A minibinder for an Fe-Mn superoxide dismutase family protein

The starting design is a helical minibinder of 69 residues, which lays its first two helices against a helical surface of an Fe-Mn superoxide dismutase family protein from the Terrabacteria group.

Target: MQFYYEDKNLYRILDEAEFWKRQESEHTTVIRQIVPNLEKNYARQLSEFKQTFDKTEGTLVQYIELLNRSKGFISYELEQRILRMIEIALRHSKHFIIFLDQLLTESEAVKDNRIAIVVINHIRRESEYFVGITESFLYADHHTNGY

Starting binder: RELSLEEIVVELYRIFREYKREHGFSPDIYVAFLRLLQSIVDRDADSEDEAEEILERFRERMEEVAREQ

Structure prediction before any mutation:
């Protein structure tokens, strides 16, 4: 698939990233609610993920607001800052997926909780979806028109 | 034993209701629960008709919880 730089394409991936960071943040809360006896080291890591997702989501909202004011016209500098933020969001989702796999294989609280196993597997698949669409955007020829 | 789809739906409803009681209504958490239920039902339901029925019942219950003071 070939991506051409257009304001609509960048706006679209930015909008997706904001949505998925918000969803991933809420997923950390859902896990804590489903597994109230989660081991303290894993619960702490979930809180750190939530803080990271919330911060990233907030920054993405600020970029969306800038794009709305610009009516889709984007300087090269702003485009590069947005692309760096999207790469950061991607990295956070990849780390989250690794952590979710660790919960499924190593947490006794999760392994003893059948609803948690079902829900965490689903949450992982949703984060994998975001990784997939984002890698397609970033690493398939998406800069051919913008430079 | 393995959880039935109905048991999963009931448990998700109970957990969302408990969350709302403790923290108040959150549209973002509501959406997260609905999307999780949608994905689980899409995987495990025997037909699209069963999936639609389960999701509609779950949505109705969640809306009742959202209206509670």
């Amino acid at each position: 698939m070939q991506f051409y730089y257009e304001d609509k394409n960048l706006y679209r991936i930015l909008d997706e990233a904001e949505f998925w960071k918000r969803q991933e943040s809420e997923h950390t809360t859902v896990i804590r609610q489903i597994v109230p006896n989660l081991e303290k080291n894993y619960a702490r890591q979930l809180s750190e993920f939530k803080q990271t997702f919330d911060k990233t989501e907030g920054t993405l909202v600020q970029y969306i607001e800038l794009l709305n004011r610009s009516k889709g016209f984007i300087s090269y500098e702003l485009e590069q800052r947005i692309l760096r933020m999207i790469e950061i969001a991607l990295r956070h989702s990849k780390h989250f997926i690794i952590f979710l796999d660790q919960l499924l294989t190593e947490s006794e609280a999760v392994k003893d909780n059948r609803i948690a196993i079902v829900v965490i597997n689903h949450i992982r698949r949703e984060s994998e979806y975001f990784v997939g669409i984002t890698e397609s955007f970033l690493y398939a020829d998406h800069h051919t028109n913008g430079y | 034993r393995e959880l039935s789809l109905e048991e999963i739906v009931v448990e998700l409803y109970r957990i969302f209701r408990e969350y709302k009681r403790e923290h108040g209504f959150s549209p973002d958490i509501y959406v997260a629960f609905l999307r999780l239920l949608q994905s689980i039902v899409d995987r495990d339901a025997d037909s699209e008709d069963e999936a639609e029925e389960i999701l509609e019942r779950f949505r109705e219950r969640m809306e009742e919880v959202a209206r509670e003071q």

The binder's opening loop and first helix meet target Arg114, Ile115 and Val118, then Ile34, Gln33 and Thr29. Its second helix reaches target residues including Glu26, Val30, Val119 and His122. Every structure and outcome here is computed, and none has been checked by experiment. Each trial makes swaps in the binder and is compared with the current lead, initially the starting design.

1. Problem: What does L36I do in the second helix? Solution: It is predicted to strengthen binding. Binder Leu36 rests against target Val119 and Ile123; isoleucine keeps these contacts and adds Val30. Its earlier branch probably fits this nonpolar patch better. This variant becomes the current lead.

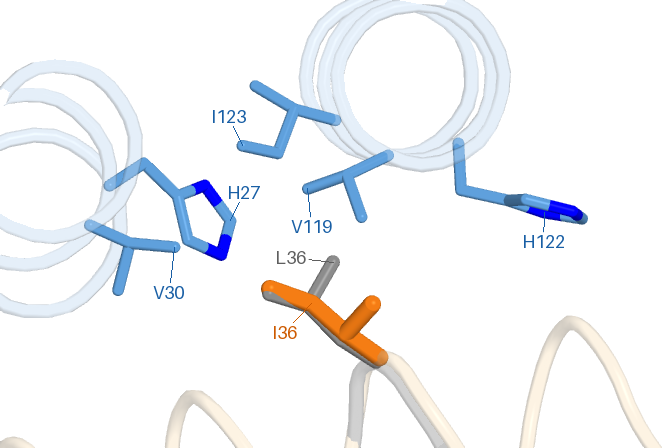
L36I near target Val30, Val119 and Ile123, with the old side chain gray, the new one orange and target residues blue. Each close-up shows one of several predicted models, with close polar atoms joined by dashes; the text counts only contacts that most of the models share.

2. Problem: How does E18R, a charge reversal in the first helix, fare? Solution: Predicted affinity is lower. Binder Glu18 only grazes target Gln33, and arginine finds no lasting partner. The binder shifts, and its Leu12, Tyr19 and Ile29 lose contact with target Ile115, Thr29 and Glu26, respectively. Why it moves is unclear. The swap is dropped.

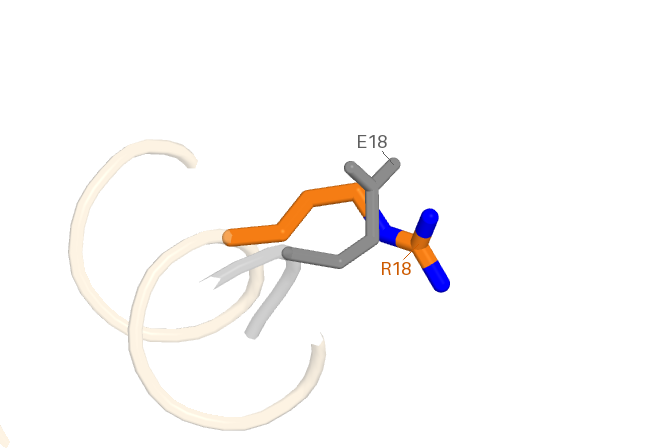
E18R with the designs superimposed and no target residue near enough to draw.

3. Problem: What follows from F33R in the second helix? Solution: It is predicted to be very harmful. Binder Phe33 lies against target Val30, whereas the arginine variant cannot be placed reliably on the target. A charge probably suits this greasy spot poorly, and phenylalanine stays.

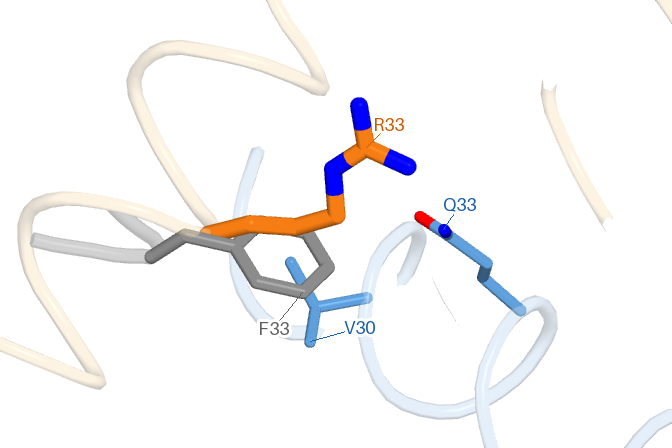
F33R beside target Val30 and Gln33.

4. Problem: How does the opening loop respond to L3E? Solution: The swap is computed to be unfavorable and is discarded. Glutamate touches target Arg114 and Ile115, as leucine does, but forms no salt bridge there. Binder Asp28 gains one with target Arg22, while binder Leu12 loses target Ile115. Leucine may simply be the better cover for that nonpolar side chain.

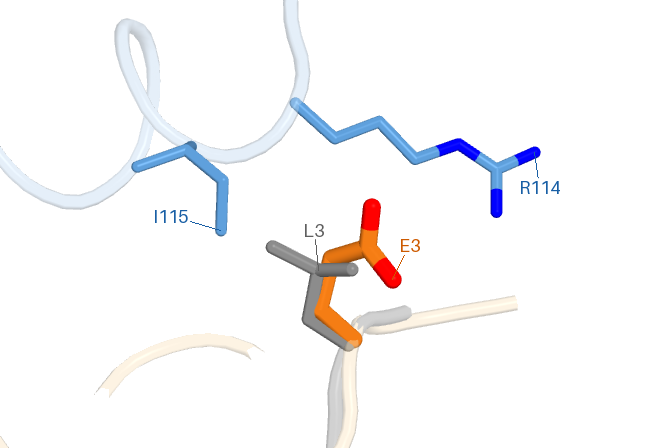
L3E beside target Arg114 and Ile115.

5. Problem: What is the effect of A32Q in the second helix? Solution: Predicted affinity is higher. Binder Ala32 scarcely reaches the target, but glutamine hydrogen-bonds to target Gln23, Glu26 and His27 and leans against Glu26. Its amide can both donate and accept hydrogen bonds, which likely suits this polar cluster. Although binder Arg35 loses target Phe19, the swap joins the current lead.

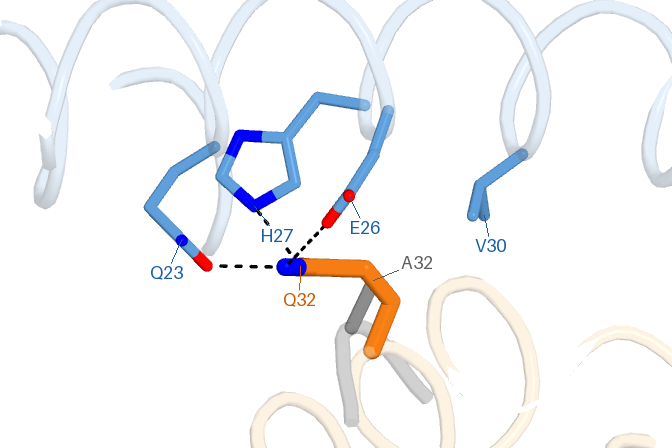
A32Q among target Gln23, Glu26, His27 and Val30.

6. Problem: What happens with E22Y in the first helix? Solution: It is predicted to weaken binding. Binder Glu22 brushes target Gln33, while tyrosine makes no persistent contact. Farther off, binder Ser39 stops nestling against target His122. These small changes do not clearly explain the result, and glutamate is retained.

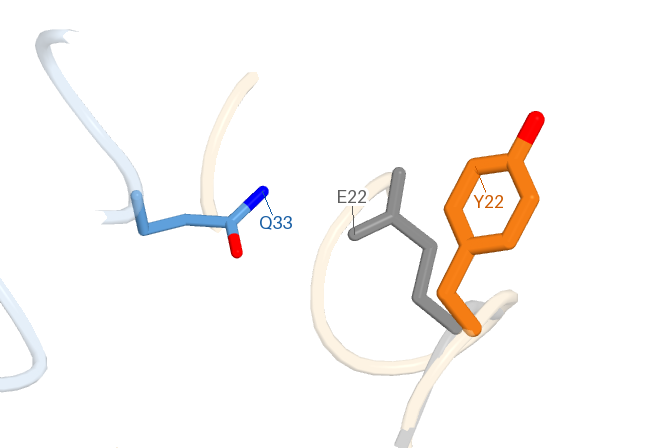
E22Y near target Gln33.

7. Problem: How do D28A and I29M fare together in the second helix? Solution: The pair is computed to be favorable and is carried forward. Binder Asp28 sits against the like-charged target Glu26; alanine removes that charge and hardly touches it. Binder Met29 keeps isoleucine's contacts with target Glu26 and Thr29 and adds Val30. Elsewhere, binder Glu22 gains a hydrogen bond to target Gln33, while binder Phe33 and Ser39 lose packing against target Val30 and His122, respectively. Less repulsion and better packing are both plausible, but neither swap can be credited alone.

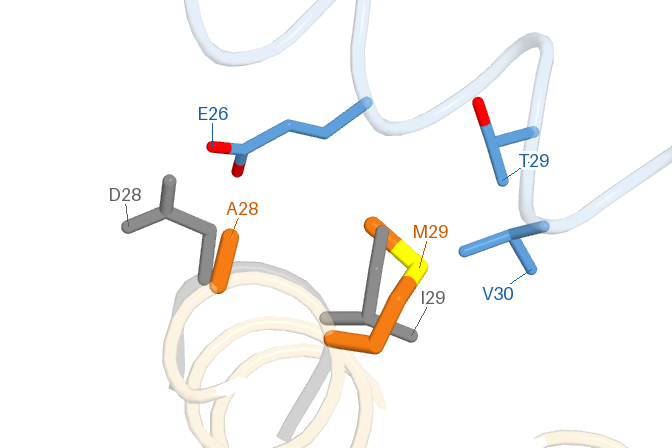
D28A and I29M near target Glu26, Thr29 and Val30.

8. Problem: What does E22Q change? Solution: It is predicted to be harmless, with no gain either. Binder Glu22's hydrogen bond to target Gln33 gives way to a faint touch, and binder Arg1 no longer sits close to the like-charged target Arg114. The hydrogen bond may be worth little, or the changes may cancel. The current lead stands.

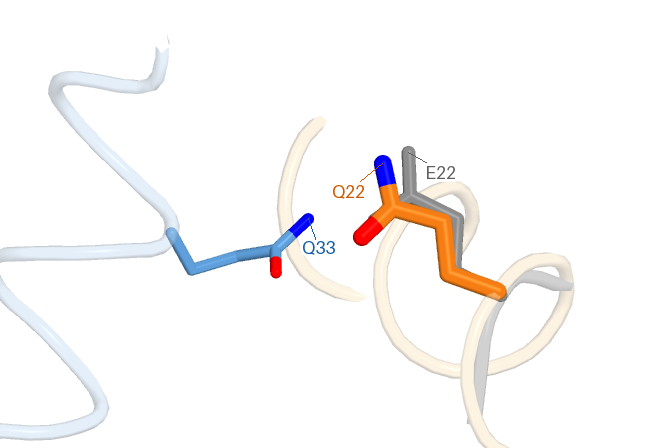
E22Q near target Gln33.

9. Problem: What comes of I15L in the first helix? Solution: Predicted affinity falls. Binder Ile15 fits against target Gln33, Ile34 and Ile115. Leucine keeps both isoleucines but trades the Gln33 packing for a backbone hydrogen bond, and binder Glu22 loses its bond to that residue. Shape appears to matter as well as greasiness, so isoleucine stays.

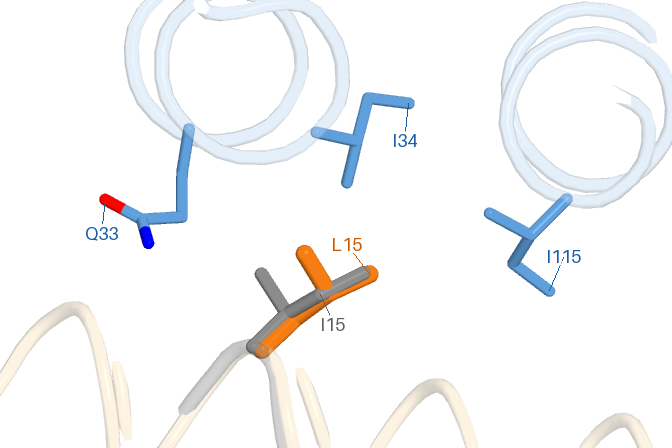
I15L among target Gln33, Ile34 and Ile115.

10. Problem: How does M29R play out in the second helix? Solution: It is predicted to weaken binding sharply and is rejected. Binder Met29 lies across target Glu26, Thr29 and Val30. Arginine keeps Val30, forms a salt bridge with Glu26 and hydrogen-bonds to Thr29. However, binder Gln32 and Glu22 lose their hydrogen bonds to target Glu26 and Gln33, respectively, and binder Ile36 loses target Val30. The new bonds seem to cost more in neighboring contacts than they return.

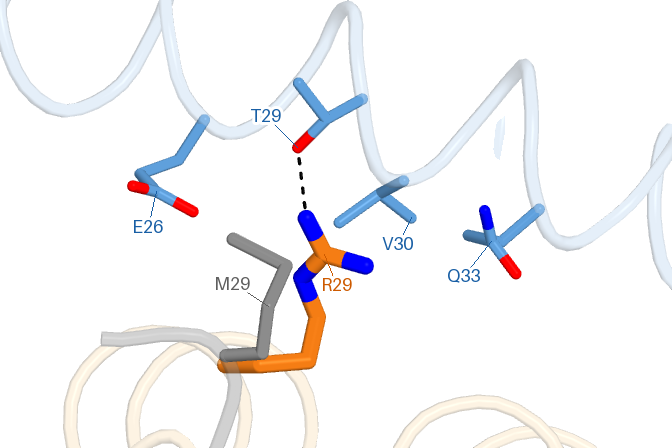
M29R beside target Glu26, Thr29, Val30 and Gln33.

11. Problem: What does S39G do farther along the second helix? Solution: It is predicted to be helpful and enters the current lead. Binder Ser39 hydrogen-bonds to target His122, which glycine only skims. Extra room for the histidine might matter, but the contacts do not explain the gain, and glycine usually destabilizes helices.

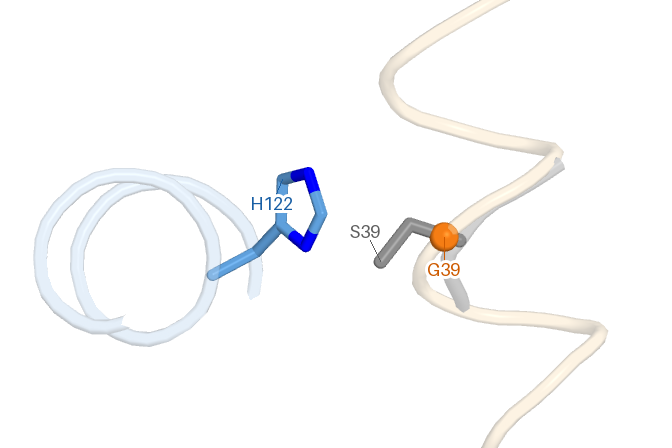
S39G beside target His122.

12. Problem: What results from combining Q32S and I36H? Solution: Predicted affinity is far lower, and both are discarded. In the current lead, binder Gln32 bonds to the target's polar cluster and binder Ile36 touches target Val30, Val119 and His122. The variant has no dependable binding arrangement. Serine may be too short and histidine too polar, but their effects cannot be separated.

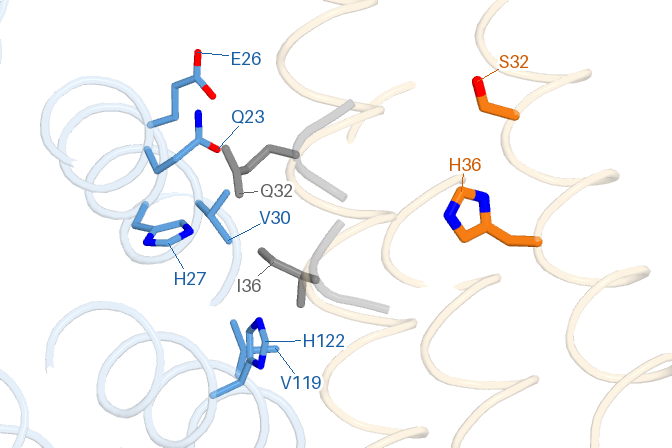
Q32S and I36H overlaid on the earlier complex, near target Gln23, Glu26, His27, Val30, Val119 and His122.

13. Problem: How does the first helix take I15G? Solution: The swap is computed to be strongly unfavorable. Glycine holds none of binder Ile15's contacts with target Gln33, Ile34 and Ile115, and the binder sits differently. Isoleucine probably anchors this helix by bridging separate stretches of the target, and it is kept.

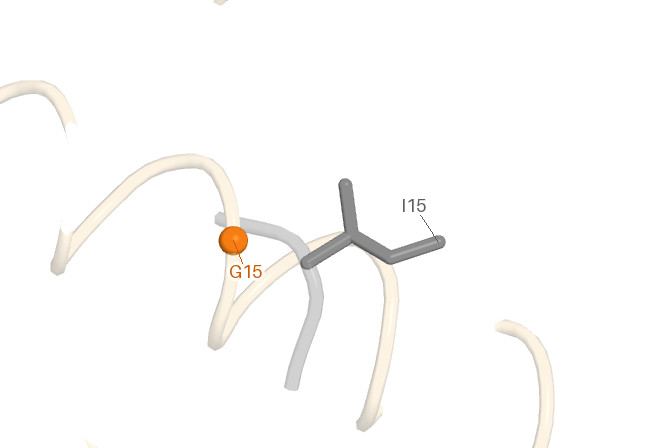
I15G with the designs superimposed and no target residue in drawing range.

14. Problem: What if R1Q, in the opening loop, accompanies I15G? Solution: Together they are predicted to be very harmful, and neither is kept. Binder Arg1 makes a backbone hydrogen bond to target Arg114 despite their like charges. Neither Gln1 nor Gly15 maintains a target contact, and the binder again sits differently. Since I15G alone causes a large predicted loss, little can be learned about R1Q.

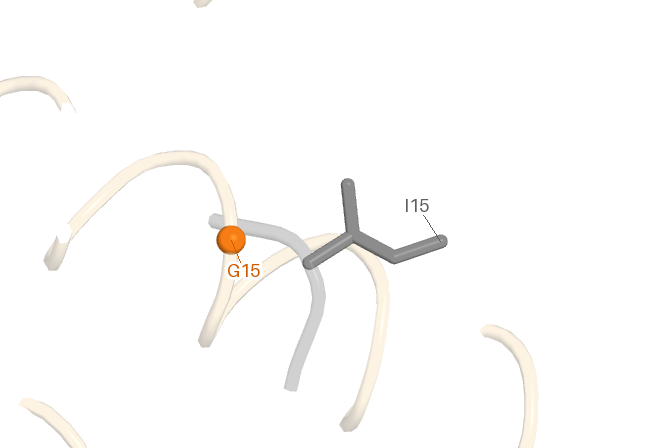
The I15G site with the designs superimposed and no target residue close enough to show.

15. Problem: How do R35D and I36T fare in the second helix? Solution: Predicted affinity goes down. Binder Arg35 hydrogen-bonds to target Gln23 and forms a salt bridge with Glu126; aspartate loses both and merely grazes His122. Binder Thr36 keeps target Val119 and His122 but lacks isoleucine's contact with Val30. Either loss could be responsible, and the pair is dropped.

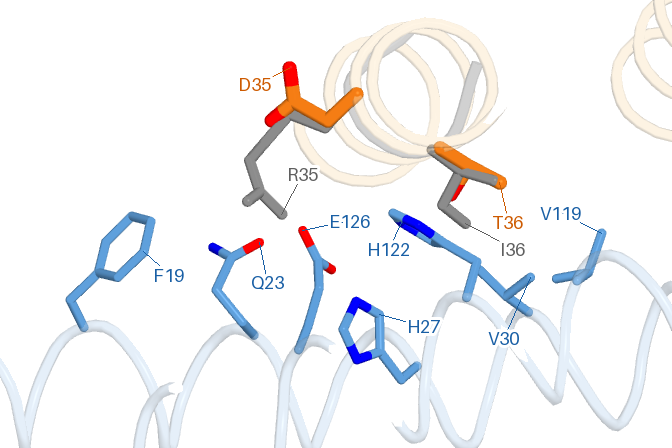
R35D and I36T near target Gln23, Val30, Val119, His122 and Glu126.

16. Problem: What is the effect of I8K in the first helix with Q32N in the second? Solution: The combination is predicted to weaken binding greatly and is set aside. Binder Lys8 keeps target Val118 but loses isoleucine's contact with Ile115. Asparagine, shorter than glutamine, hardly reaches target Gln23, Glu26, His27 or Val30. Binder Tyr19 and His23 gain hydrogen bonds to target Glu26 and Gln33, respectively, but binder Leu12 loses target Ile115, and binder Ile15 and Glu22 lose target Gln33. Both swaps may contribute.

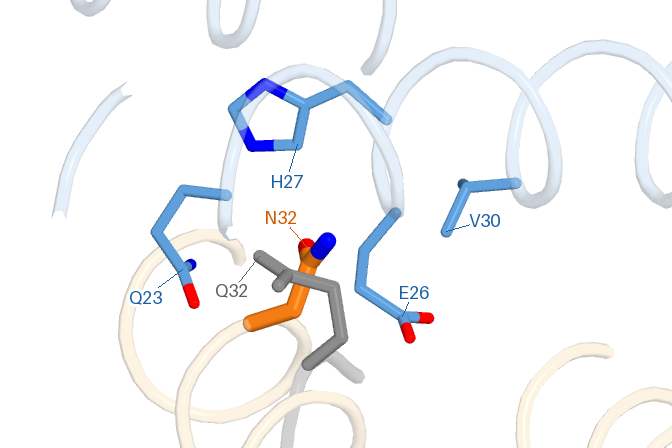
Q32N near target Gln23, Glu26, His27 and Val30.

17. Problem: What does E6D do early in the first helix? Solution: Predicted affinity is about the same. Neither acidic side chain has a regular target partner, which probably explains the indifference. The current lead keeps glutamate.

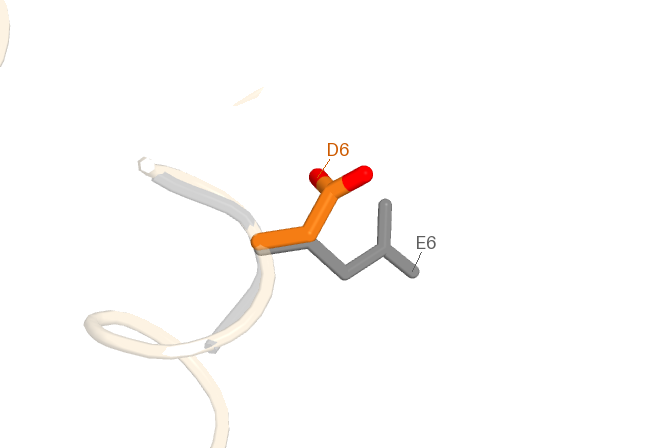
E6D, with no target residue near enough to draw.

18. Problem: How does E60K, a charge reversal in the third helix, turn out? Solution: It is computed to be neutral and is not adopted. Neither glutamate nor lysine engages the target steadily, so charge here seems to matter little.

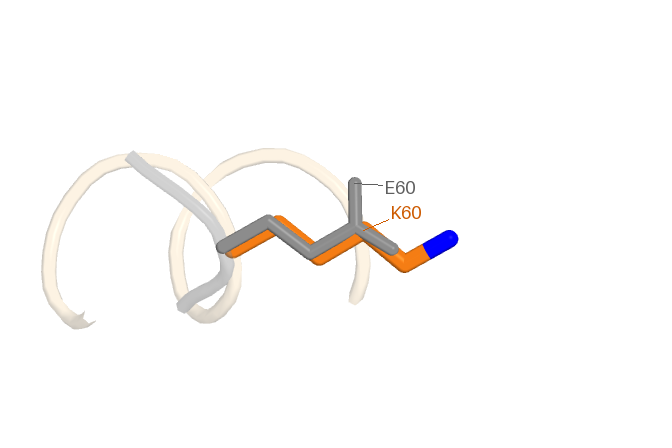
E60K, with no target residue in drawing range.

19. Problem: What does E22Q do now that the binder carries Gly39? Solution: Again it is predicted to be harmless. Glutamine gives up binder Glu22's hydrogen bond and only brushes target Gln33, which suggests that the bond is dispensable. The current lead is unchanged.

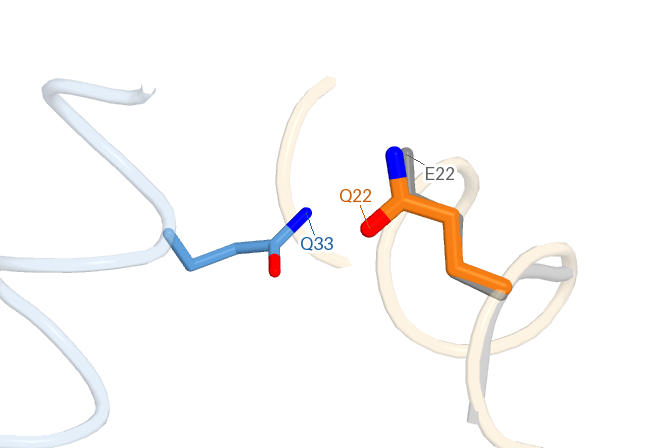
E22Q beside target Gln33.

The best design overall comes from trial 11 and carries D28A, I29M, A32Q, L36I and S39G. Its predicted affinity is far higher than the starting design's, and its interface is modelled with confidence.

Final binder: RELSLEEIVVELYRIFREYKREHGFSPAMYVQFLRILQGIVDRDADSEDEAEEILERFRERMEEVAREQ

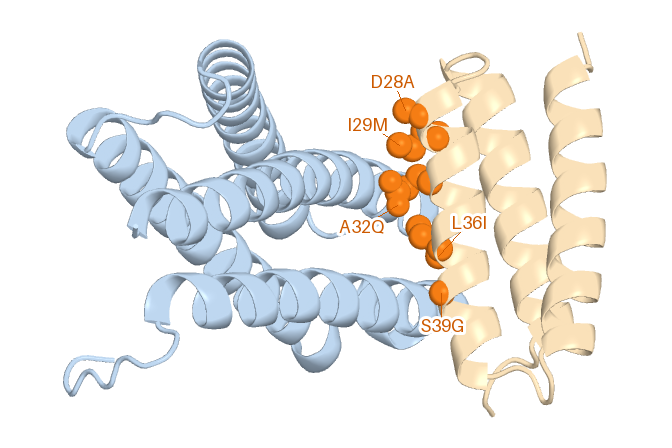
The final complex, with the target pale blue, the binder pale orange and side chains that differ from the start as orange spheres.

Against this target, the predictions favor a well-fitted nonpolar face. That means isoleucine at binder position 15 for target Gln33, Ile34 and Ile115, leucine at 3 beside target Ile115, and phenylalanine at 33 and isoleucine at 36 around target Val30 and Val119. Binder Ile8, Leu12 and Ile40 extend this face, though none is tested alone.

At the target's Gln23, Glu26 and His27, the predictions favor glutamine at binder position 32, with Ala28 and Met29 supported as a pair. Glycine is preferred to serine at 39. Binder Arg35 pairs with target Glu126, although its separate value is unknown. Binder positions 6 and 60 tolerate the swaps tried, and 22 accepts glutamate or glutamine.

The predictions disfavor arginine at binder positions 18, 29 and 33, glutamate at 3, tyrosine at 22, and leucine or glycine at 15. Shorter side chains at 32 and polar ones at 8 or 36 are also suspect, though tried only in combinations. A new salt bridge is best avoided if it costs the contacts around it.